# Meeting a Basic Patch: A Nanobody Against Archaeal eL14

One arginine gives this site its character. It closes an unbroken run of four basic residues on the target, the archaeal large ribosomal subunit protein eL14, and much of the nanobody gathered around it. The structures here are computed models, and every reported effect on binding likewise rests on a calculated interface score, not on an experiment.

Target sequence, eL14: MSAIEIGRVCVKTKGREAGKRCVVVDIIDKNFVIASGPKELTGIKRRRVNINHLEPTEEKINIKRNTTDEEIRELLEKEEKKT

Starting nanobody sequence: QVKLQESGGGLVQPGGSLRLSCASSVPLSNFDDLGWYRQAPGKQRELVAGIDDDGYTDYADSVKGRFTISRDDAKNTVFLQMNSLTTEDTAVYYCNALKLERGRLVDYWGQGTQVTVSS

Folding the sequences together gives this model.
């Protein structure tokens, strides 16, 4: 069972970006996070997202809060190559 | 150089309304997201309303249906219309802007305006 936390890969469930993958990069409060695709990988720009509009996956990457999109991209590409 | 200044706070009776304003020293289009946070004594600061550069709005469940965020790009101003206020809405309200800089979001904050709901 996967929790919404920093580094969690999620799928957006609402909005024009529904169905696309993103990574939780910061927690604002119990209702909102900051998430990024990053944009160059999934099209999802780093922005504020309602937690109820995210479905967590089993995938998690090890990042610091508010790390850069470039670092996220590098980690996600590394995970992709392992599979 | 970015300056955000809130106004419109004050004392109001339960069931009343207030409209908060946040004036920006730069065009609102410079930001990727705009929002209102609040912090009540002894509580953590929480986001109550956000509006992004596409005009999409979202609200905390506790204020949904009662509060409305809007923006006026010509006046460089963000608004929060607060209706049907209760004592639980008493807090300092802060304007926040987010700007993507070098791959991460950077926060800009106003100084806050006090809203007090009391009979």
């Amino acid at each position: 069972m996967s929790a919404i936390e920093i580094g969690r890969v999620c799928v957006k469930t609402k909005g024009r970006e529904a169905g696309k993958r993103c990574v939780v990069v910061d927690i604002i409060d119990k209702n909102f996070v900051i998430a990024s695709g990053p944009k160059e990988l999934t099209g999802i720009k780093r922005r504020r997202v309602n937690i109820n509009h995210l479905e967590p996956t089993e995938e998690k990457i090890n990042i610091k809060r508010n790390t850069t999109d470039e670092e996220i991209r590098e980690l996600l590409e590394k995970e992709e190559k392992k599979t | 150089q970015v300056k955000l200044q809130e106004s419109g706070g004050g004392l109001v009776q339960p069931g009343g309304s207030l409209r908060l304003s946040c004036a920006s020293s730069v065009p609102l289009s410079n930001f990727d997201d705009l929002g209102w946070y609040r912090q009540a004594p002894g509580k953590q600061r929480e986001l109550v309303a956000g509006i992004d550069d596409d005009g999409y709005t979202d609200y905390a469940d506790s204020v949904k249906g009662r509060f409305t965020i809007s923006r006026d790009d010509a006046k460089n101003t963000v608004f929060l219309q607060m209706n049907s206020l209760t004592t639980e809405d008493t807090a300092v309200y802060y304007c926040n802007a987010l700007k993507l800089e070098r791959g991460r979001l950077v926060d800009y904050w106003g100084q806050g305006t006090q809203v007090t709901v009391s009979s």

Numbering runs sequentially along each chain. The arginine is the target's Arg48, and the residues before it are Lys45, Arg46 and Arg47. Beside them lie a greasier strand surface, with Ile28, Phe32 and Ile34, and a few polar residues, including Asn50.

The starting nanobody met the basic run largely with acid. In CDR1, its Asp32 paired with Lys45 and its Asp33 with Arg48. In CDR2, Asp52, Asp53 and Asp54 formed salt bridges with the target's arginines and Lys45, while Asp58 rested on Phe32 and hydrogen-bonded to Asn50. In CDR3, Leu100 and Leu105 covered Arg46, and Leu105 also reached Ile34. This design was the first baseline. Each mutant below was built from the baseline of the moment and compared with it.

## p.Gly50Asp

Gly50 sat in CDR2 of the binder, where, lacking a side chain, it made only slight contact with the target's Arg48.

With p.Gly50Asp in place, the target was predicted to be engaged far better than by the baseline. Asp50 formed a salt bridge with Arg48 and lay against it, while Asp33 gave up its own salt bridge to that arginine and hydrogen-bonded to its backbone instead. Asp58 also gained a hydrogen bond to His53. The likely reason is charge: a carboxylate now faced a basic side chain. The mutation was kept, giving a new baseline.

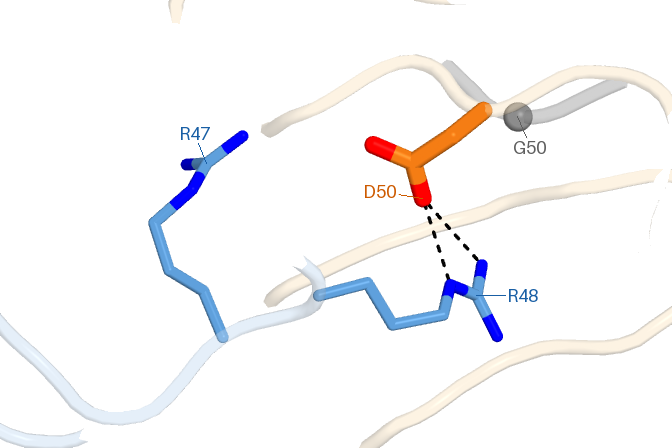
Close-up of p.Gly50Asp near the target's Arg47 and Arg48, with the old side chain in gray, the new one in orange and the target's residues in blue. These views use one predicted model apiece and draw its polar contacts as dashes; a bond that most other predictions lack is treated as absent in the text.

## p.Leu34Val and p.Tyr59Asp

Both binder residues worked through their backbones: Leu34 in CDR1 hydrogen-bonded to Arg48, and Tyr59 in CDR2 to Asn50.

Seemingly, the double mutant's affinity for the target, as predicted, was lower than the baseline's. Val34 and Asp59 kept only slight contacts, and both backbone hydrogen bonds disappeared. In CDR3, Leu100 and Gly103 lost their contacts with Arg46, and Arg104 lost its hydrogen bond to the backbone of Asn66. The thinner set of polar contacts probably contributed, though the pair cannot be separated. The baseline stayed as it was.

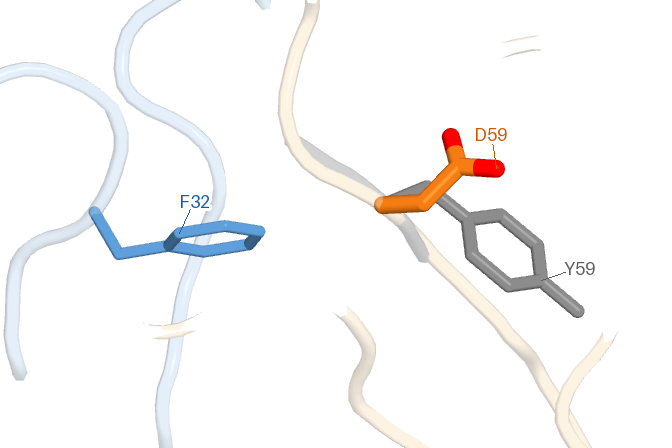
Close-up of p.Tyr59Asp near the target's Phe32.

## p.Asp32Trp and p.Arg104Asn

Asp32 in CDR1 held a salt bridge with the target's Lys45. Arg104 in CDR3 lay against Asn66 and Thr68, and its side chain hydrogen-bonded to the backbone of Asn66.

With p.Asp32Trp and p.Arg104Asn together, binding was predicted to weaken greatly. Trp32 still covered Lys45, but without a charge to pair with it, and the shorter Asn104 hardly reached Asn66. Leu100 also came away from Arg46. New contacts from Leu47 to Ile28 and from Asp53 to Arg47 did not make up the difference. Losing the acid opposite a lysine is a plausible cause, but Arg104 changed at the same time. Neither mutation was carried forward.

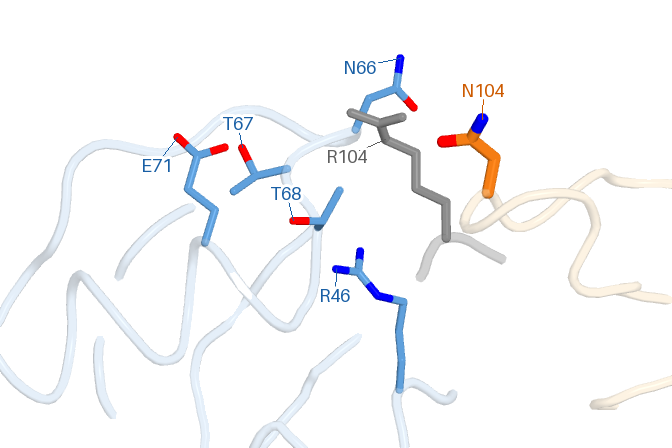
Close-up of p.Arg104Asn near the target's Arg46, Asn66, Thr67, Thr68 and Glu71.

## p.Leu98Ser and p.Leu105Ile

These CDR3 leucines both faced the target. Leu98 rested on Arg48, and Leu105 covered Ile34 and Arg46.

For this double mutant, the predicted binding affinity declined sharply. Ile105 kept both of its predecessor's contacts, whereas the small, polar Ser98 made little contact with Arg48. Elsewhere, Asp33 lost its hydrogen bond to the backbone of Arg48, Asp50 no longer lay against that arginine, and Tyr37 left Ile28. The decline fits this loosening around Arg48, but the contacts do not show which mutation set it off. The baseline was unchanged.

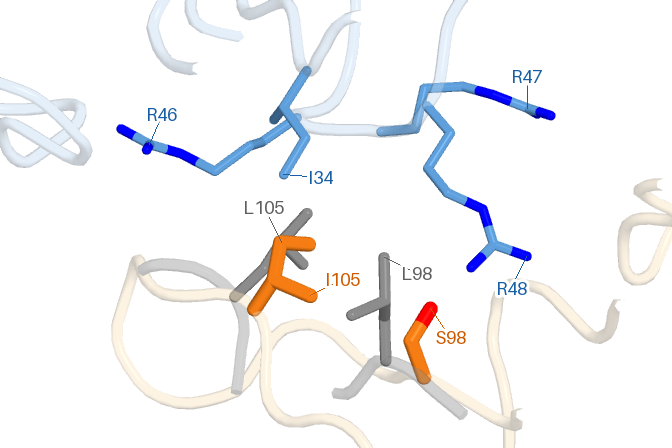
Close-up of p.Leu105Ile and p.Leu98Ser near the target's Ile34, Arg46, Arg47 and Arg48.

## p.Asp33Pro, p.Gly35Ala and p.Tyr59His

In CDR1, the side chain of Asp33 hydrogen-bonded to the backbone of Arg48, and Gly35 just touched the same arginine. Tyr59 in CDR2 held Asn50 through its backbone.

A note on this triple mutant: it was predicted to weaken affinity for the target greatly. The model did not settle on a reliable placement of the binder, so no new contacts can be described. Proline has no polar side chain to replace the hydrogen bond from Asp33, which may have contributed, but the three mutations were never separated. All were dropped.

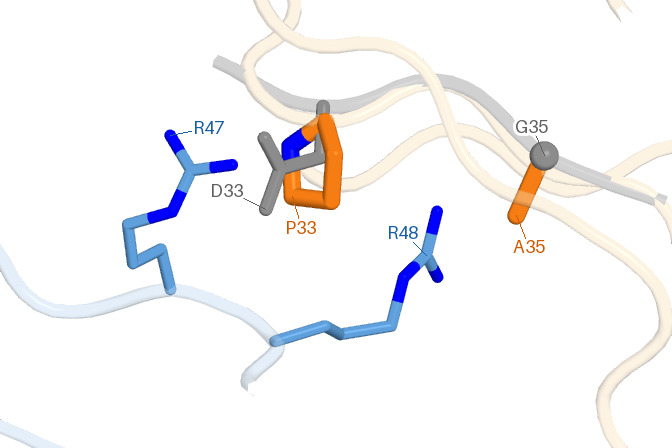
Close-up of p.Asp33Pro and p.Gly35Ala near the target's Arg47 and Arg48, with the mutant laid onto the earlier design's pose.

## p.Asp33Glu

Asp33 was next altered alone, from the same starting point: a side-chain hydrogen bond to the backbone of Arg48.

With p.Asp33Glu in place, the target was predicted to be engaged worse than by the baseline. Yet Glu33 kept that hydrogen bond, added a salt bridge with Arg48 and lay against both Arg47 and Arg48. On paper this is a richer set of contacts, so the contacts do not explain the result. Asp33 remained in the baseline.

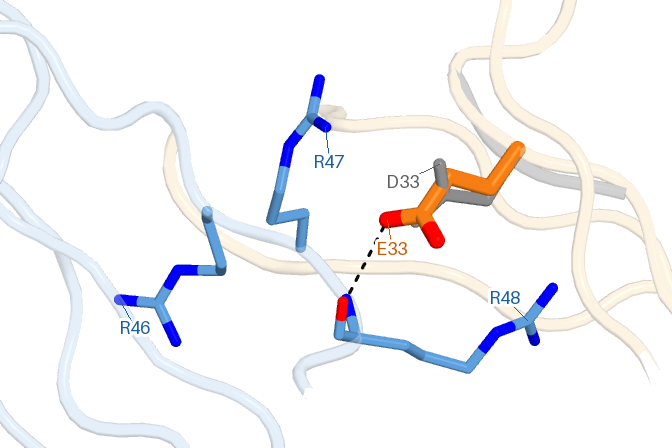
Close-up of p.Asp33Glu near the target's Arg46, Arg47 and Arg48.

## p.Tyr59Lys and p.Leu98Arg

Tyr59 supplied its backbone hydrogen bond to Asn50, and Leu98 covered Arg48 with a neutral, greasy side chain.

Seemingly, this double mutant's predicted affinity for the target was far lower than the baseline's. No dependable placement emerged, so there were no new contacts to read. Both mutations brought positive charge to a site already rich in it, and repulsion is a reasonable inference. The baseline stood.

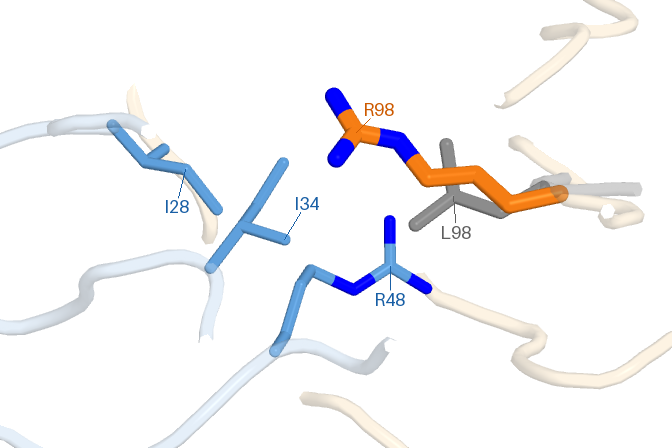
Close-up of p.Leu98Arg near the target's Ile28, Ile34 and Arg48.

## p.Leu100Glu

Leu100, in CDR3, lay against the target's Arg46.

With p.Leu100Glu, binding was predicted to hold steady. Glu100 found no lasting partner on the target, despite the basic residues nearby. Since the leucine's contact vanished at no visible cost, it had probably contributed little. With no gain to justify a change, the baseline kept Leu100.

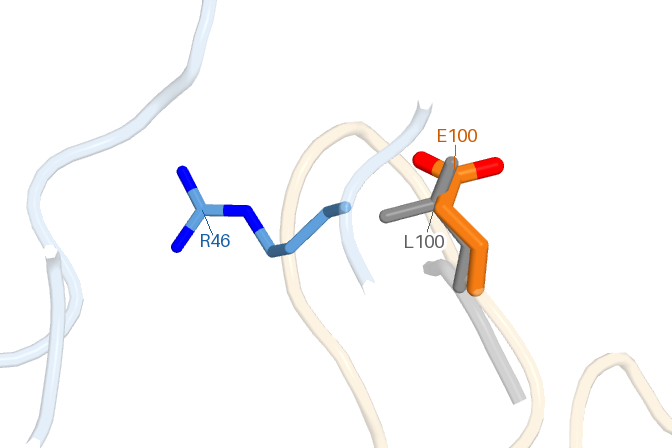
Close-up of p.Leu100Glu near the target's Arg46.

## p.Asp50Ile and p.Leu100Pro

Asp50 carried the salt bridge with Arg48 gained earlier, and Leu100 still rested on Arg46.

For this double mutant, the predicted binding affinity declined. Ile50 covered Phe32 and Arg48 but had no charge to offer, and Pro100 made no lasting contact. Asp33 regained its salt bridge with Arg48, and Tyr37 hydrogen-bonded to the same arginine, while Leu105 came away from Ile34. The loss of the acid at position 50 probably mattered, with Asp33 compensating only in part, although p.Leu100Pro may also have played a role. Neither mutation was retained.

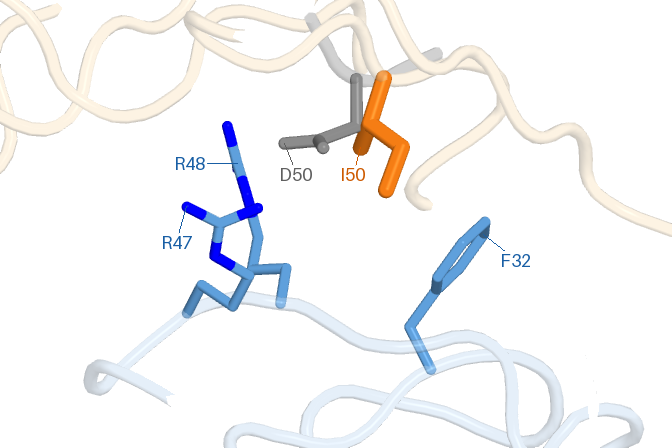
Close-up of p.Asp50Ile near the target's Phe32, Arg47 and Arg48.

## p.Tyr56His

Tyr56 sat at the margin of CDR2 and made only a glancing contact with the target's Arg16.

A note on p.Tyr56His: it was predicted to leave affinity for the target as it was. His56 touched Arg16 just as lightly. A side chain with so little contact probably had little to lose by the exchange. The baseline kept Tyr56.

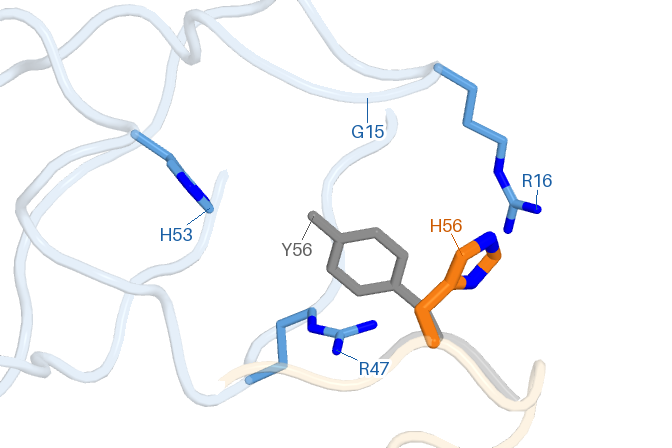
Close-up of p.Tyr56His near the target's Gly15, Arg16, Arg47 and His53.

## p.Tyr59Asp and p.Arg104Tyr

Tyr59 offered its backbone to Asn50, while Arg104 covered Asn66 and Thr68 and hydrogen-bonded to the backbone of Asn66.

With p.Tyr59Asp and p.Arg104Tyr in place, the target was predicted to be engaged far worse than by the baseline. This time Asp59 preserved the backbone hydrogen bond, but Tyr104 had no lasting contact with the target. Asp33 newly lay against Arg47. The loss of the arginine's contacts is the likelier cause, though the mutations were made together. The baseline did not change.

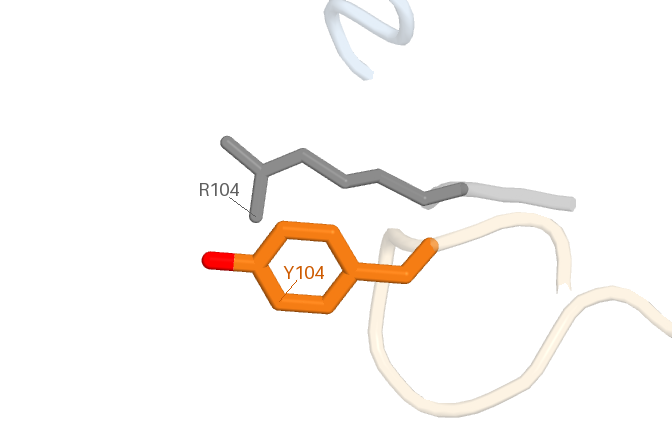
Close-up of p.Arg104Tyr, with the old binder laid onto the new pose and no target residue close enough to be drawn.

## p.Leu100Ser

Leu100 was again altered alone, giving up its contact with Arg46 for a small, polar side chain.

Seemingly, the p.Leu100Ser mutant's predicted affinity for the target was about the same as the baseline's. Ser100 made no lasting contact. As with Glu100, the likely reading is that the leucine had added little here. The baseline still carried Leu100.

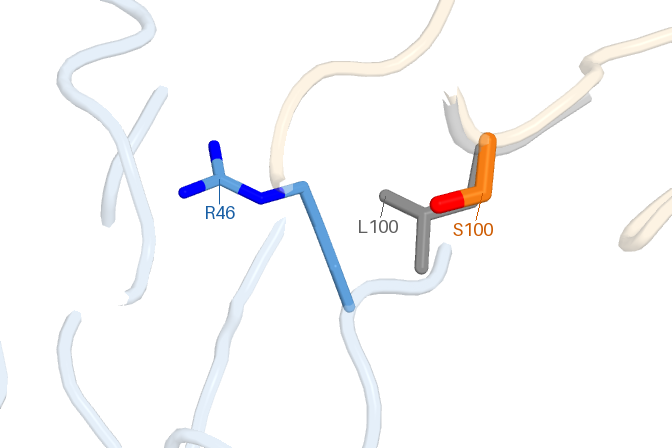
Close-up of p.Leu100Ser near the target's Arg46.

## p.Asp33Gln and p.Leu100Glu

Asp33 hydrogen-bonded to the backbone of Arg48, and Leu100 lay against Arg46.

With p.Asp33Gln and p.Leu100Glu together, binding was predicted to improve. Gln33 kept the hydrogen bond and also covered Arg47 and Arg48. Glu100 now lay against Lys45 and Arg46, although close to the like charge of the target's Asp69. Asp61 gained a hydrogen bond to Asn31, while Tyr37, Leu47 and Asp50 gave up some of their packing. Because p.Leu100Glu alone had made no difference, the gain points to Gln33 or to the combination. The contacts do not settle why, since Glu33 had made similar ones. Both mutations were carried forward in a new baseline.

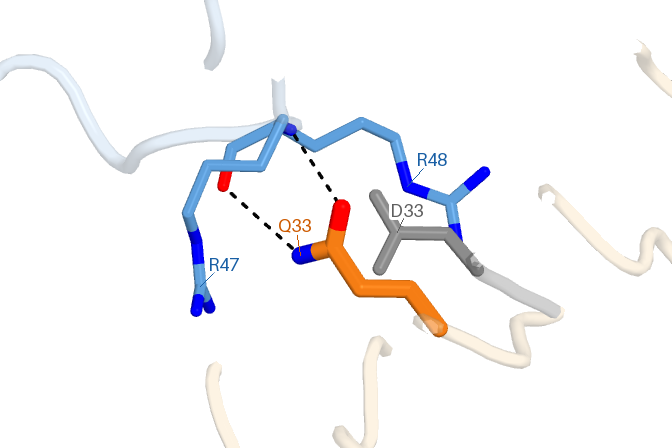
Close-up of p.Asp33Gln near the target's Arg47 and Arg48.

## p.Leu34Gln, p.Asp58Asn and p.Tyr59Trp

Leu34 and Tyr59 contributed backbone hydrogen bonds to Arg48 and Asn50. Asp58 rested on Phe32 and Asn50 and hydrogen-bonded to Asn50 and His53.

For this triple mutant, the predicted binding affinity declined. Gln34 hardly touched Arg48. Asn58 kept its packing and its bond to His53 but lost the one to Asn50, while Trp59 kept its backbone bond. Tyr56 moved against Lys14 and Gly15, and Asp61 lost Asn31. Fewer hydrogen bonds may account for the drop, but no single mutation can be blamed. The baseline was left alone.

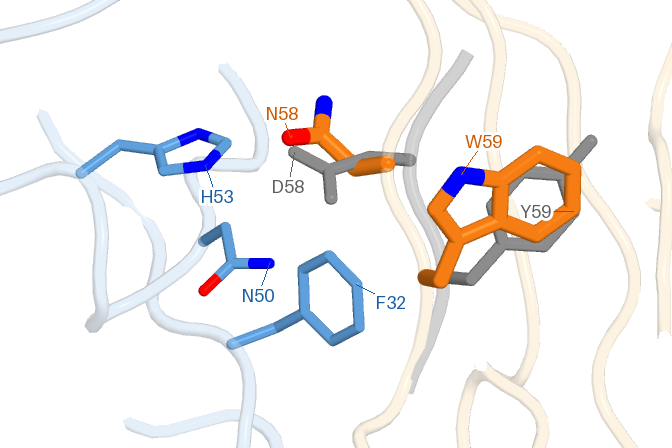
Close-up of p.Asp58Asn and p.Tyr59Trp near the target's Phe32, Asn50 and His53.

## p.Gly35Glu

Gly35, in CDR1, came just close enough to touch Arg48.

A note on p.Gly35Glu: it was predicted to weaken affinity for the target greatly. The model again gave no trustworthy placement, and so no contacts to compare. An acid near an arginine might sound attractive, but glutamate is far larger than glycine, and lack of room is a plausible explanation. Gly35 was retained.

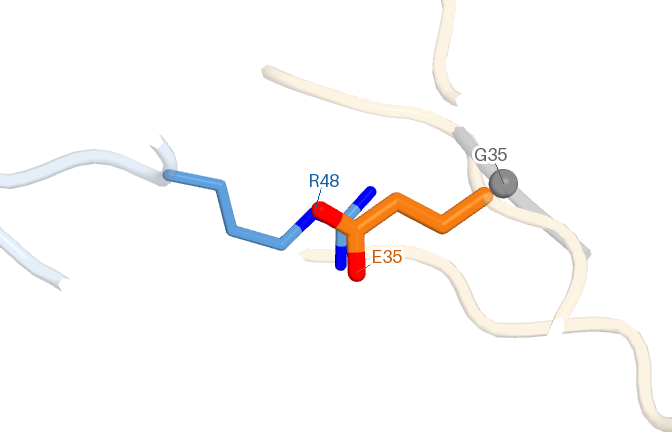
Close-up of p.Gly35Glu near the target's Arg48, with the mutant laid onto the earlier design's pose.

## p.Asp52Asn, p.Leu98Tyr and p.Gly103His

Asp52 formed a salt bridge with Arg47, Leu98 covered Arg48, and Gly103 hydrogen-bonded to Arg46 through its backbone.

With these three mutations in place, the target was predicted to be engaged far worse than by the baseline. The whole binder shifted. Asn52 still packed against and hydrogen-bonded to Arg47, Tyr98 covered Arg48 and bonded to its backbone, and His103 kept the bond to Arg46 while touching Thr68. Asp32 and Asp53 gained polar contacts with the basic run, but Gln33 lost all of its own. Replacing the charged Asp52 with a neutral residue may have hurt, although the effects cannot be separated. None of the mutations was kept.

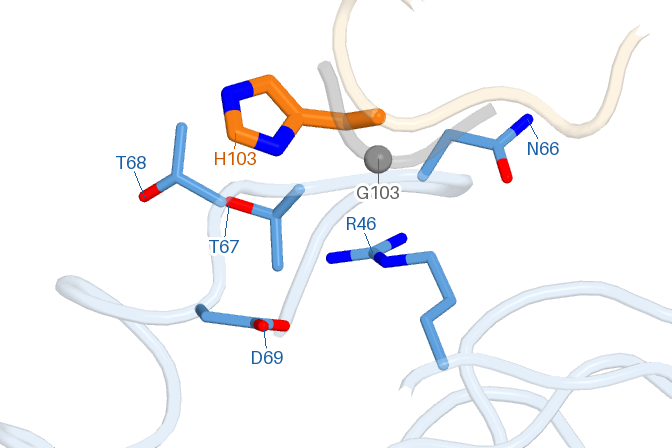
Close-up of p.Gly103His near the target's Arg46, Asn66, Thr67, Thr68 and Asp69, with the old binder laid onto the new pose.

## p.Leu34Asp, p.Asp54Glu and p.Asp58Asn

Leu34 held Arg48 through its backbone, Asp54 formed a salt bridge with Arg16, and Asp58 engaged Phe32, Asn50 and His53.

Seemingly, this triple mutant's predicted affinity for the target was lower than the baseline's. Asp34 kept the backbone bond, and Glu54 kept the salt bridge while lying against Arg16. Leu47 also gained contact with Arg48. Asn58, however, touched only Phe32, without its former hydrogen bonds. That loss is the most visible candidate, but not an isolated one. The baseline remained.

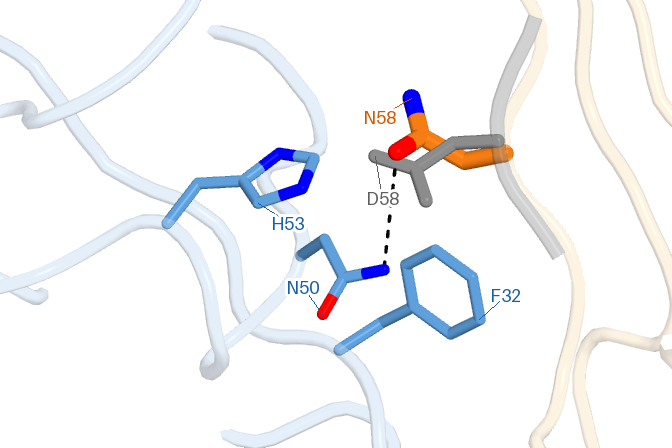
Close-up of p.Asp58Asn near the target's Phe32, Asn50 and His53.

## p.Tyr56His, p.Leu98Ala and p.Val106Pro

In this baseline neither Tyr56 nor Val106 had a lasting contact with the target, whereas Leu98 lay against Arg48.

With these three mutations, binding was predicted to improve. His56 and Pro106 stayed clear of the target, and the small Ala98 only just met Arg48. The gains lay elsewhere: Leu47 reached Ile28, Asp61 hydrogen-bonded to Asn31 through its backbone, and Gly103 formed a backbone-to-backbone bond with Asp69. Leu34 lost its bond to Arg48. Since p.Tyr56His alone had been neutral in an earlier baseline, p.Leu98Ala, p.Val106Pro or the combination is the likelier source, but the direct contacts do not explain it. All three mutations entered the new baseline.

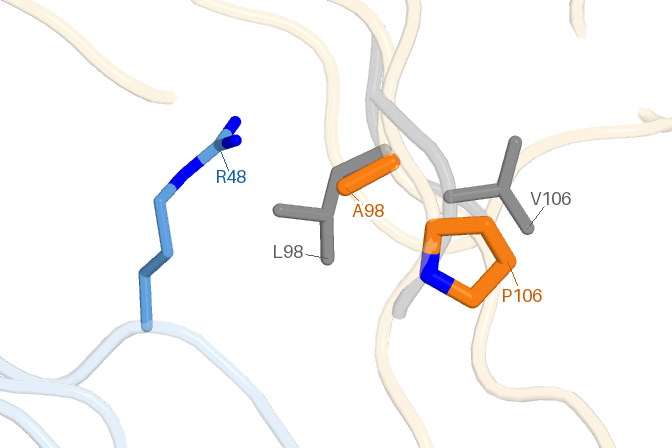
Close-up of p.Leu98Ala and p.Val106Pro near the target's Arg48.

## p.Asp50Gly and p.Asp52Tyr

These CDR2 acids formed salt bridges with neighboring arginines, Asp50 with Arg48 and Asp52 with Arg47.

For this double mutant, the predicted binding affinity declined sharply. Gly50 hardly touched Arg48. Tyr52 covered Arg47 and Arg48 and hydrogen-bonded to the latter's backbone, but carried no charge. Leu47 exchanged Ile28 for Arg48, and the backbone bonds from Tyr59 to Asn50 and from Asp61 to Asn31 were lost. Removing both acids from a basic surface is the probable cause, though their shares are unknown. Neither mutation was adopted.

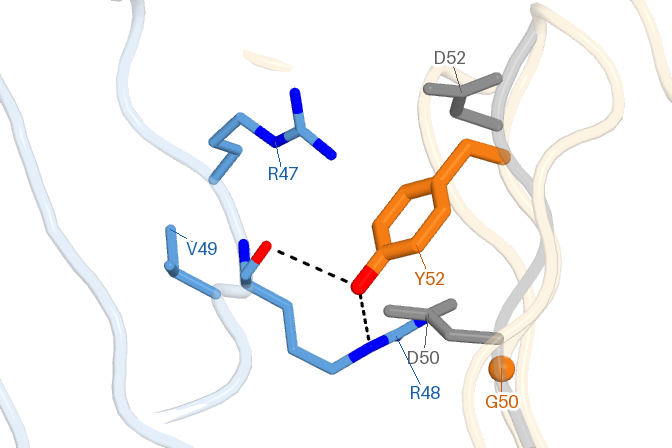
Close-up of p.Asp52Tyr and p.Asp50Gly near the target's Arg47, Arg48 and Val49.

## The final design

The best design overall was therefore the mutant that added p.Tyr56His, p.Leu98Ala and p.Val106Pro to p.Gly50Asp, p.Asp33Gln and p.Leu100Glu. Its predicted binding was far better than that of the starting nanobody, and its interface was modelled with confidence. Whether it binds in reality is unknown.

Final nanobody sequence: QVKLQESGGGLVQPGGSLRLSCASSVPLSNFDQLGWYRQAPGKQRELVADIDDDGHTDYADSVKGRFTISRDDAKNTVFLQMNSLTTEDTAVYYCNAAKEERGRLPDYWGQGTQVTVSS

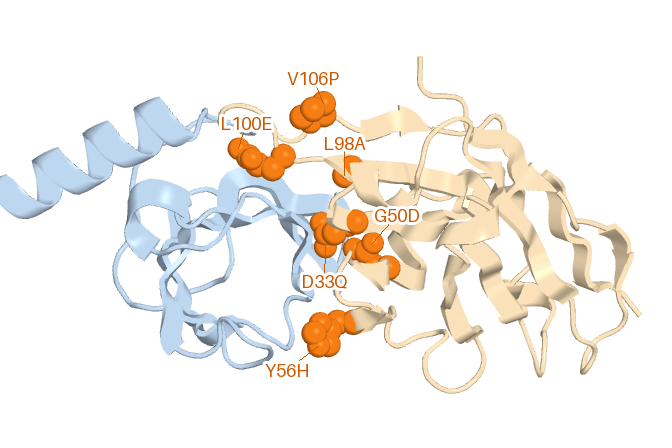
The whole final complex, with the target in pale blue, the binder in pale orange and the side chains that differ from the start shown as orange spheres.

## What this target wants from a binder

The predictions favored acids placed opposite the basic run. Asp50 facing Arg48 had the clearest support: introducing it alone brought a large predicted gain, and both mutants that removed it declined, though each carried a second mutation. Asp52 facing Arg47 and Asp32 facing Lys45 fit the same pattern, with less certainty, because they were altered only in company. Asp54 kept its salt bridge with Arg16 in the final model.

More acid was not always better. At position 33, glutamate was predicted to be worse than aspartate despite its added salt bridge, while glutamine appeared in an improved design. A polar, uncharged side chain able to bond to the backbone of Arg48 seems suited there.

Around this charged center, the predictions favored Asp58 beside Phe32 and Asn50, a backbone bond from position 59 to Asn50, and Leu47 and Leu105 against the greasier strand surface. Arg104 seems worth keeping near Thr68, as both mutants that replaced it fell sharply, though never by that mutation alone.

Some positions were forgiving. Position 100 accepted glutamate or serine without visible cost, and position 56 accepted histidine. At position 98, alanine was compatible with improvement, so broad packing on Arg48 does not appear essential there.

The predictions advise against bulk at Gly35, where glutamate alone cost a great deal. They also caution, less firmly, against extra positive charge facing the basic run and against exchanging its acidic partners for neutral side chains, even ones that still cover the arginines.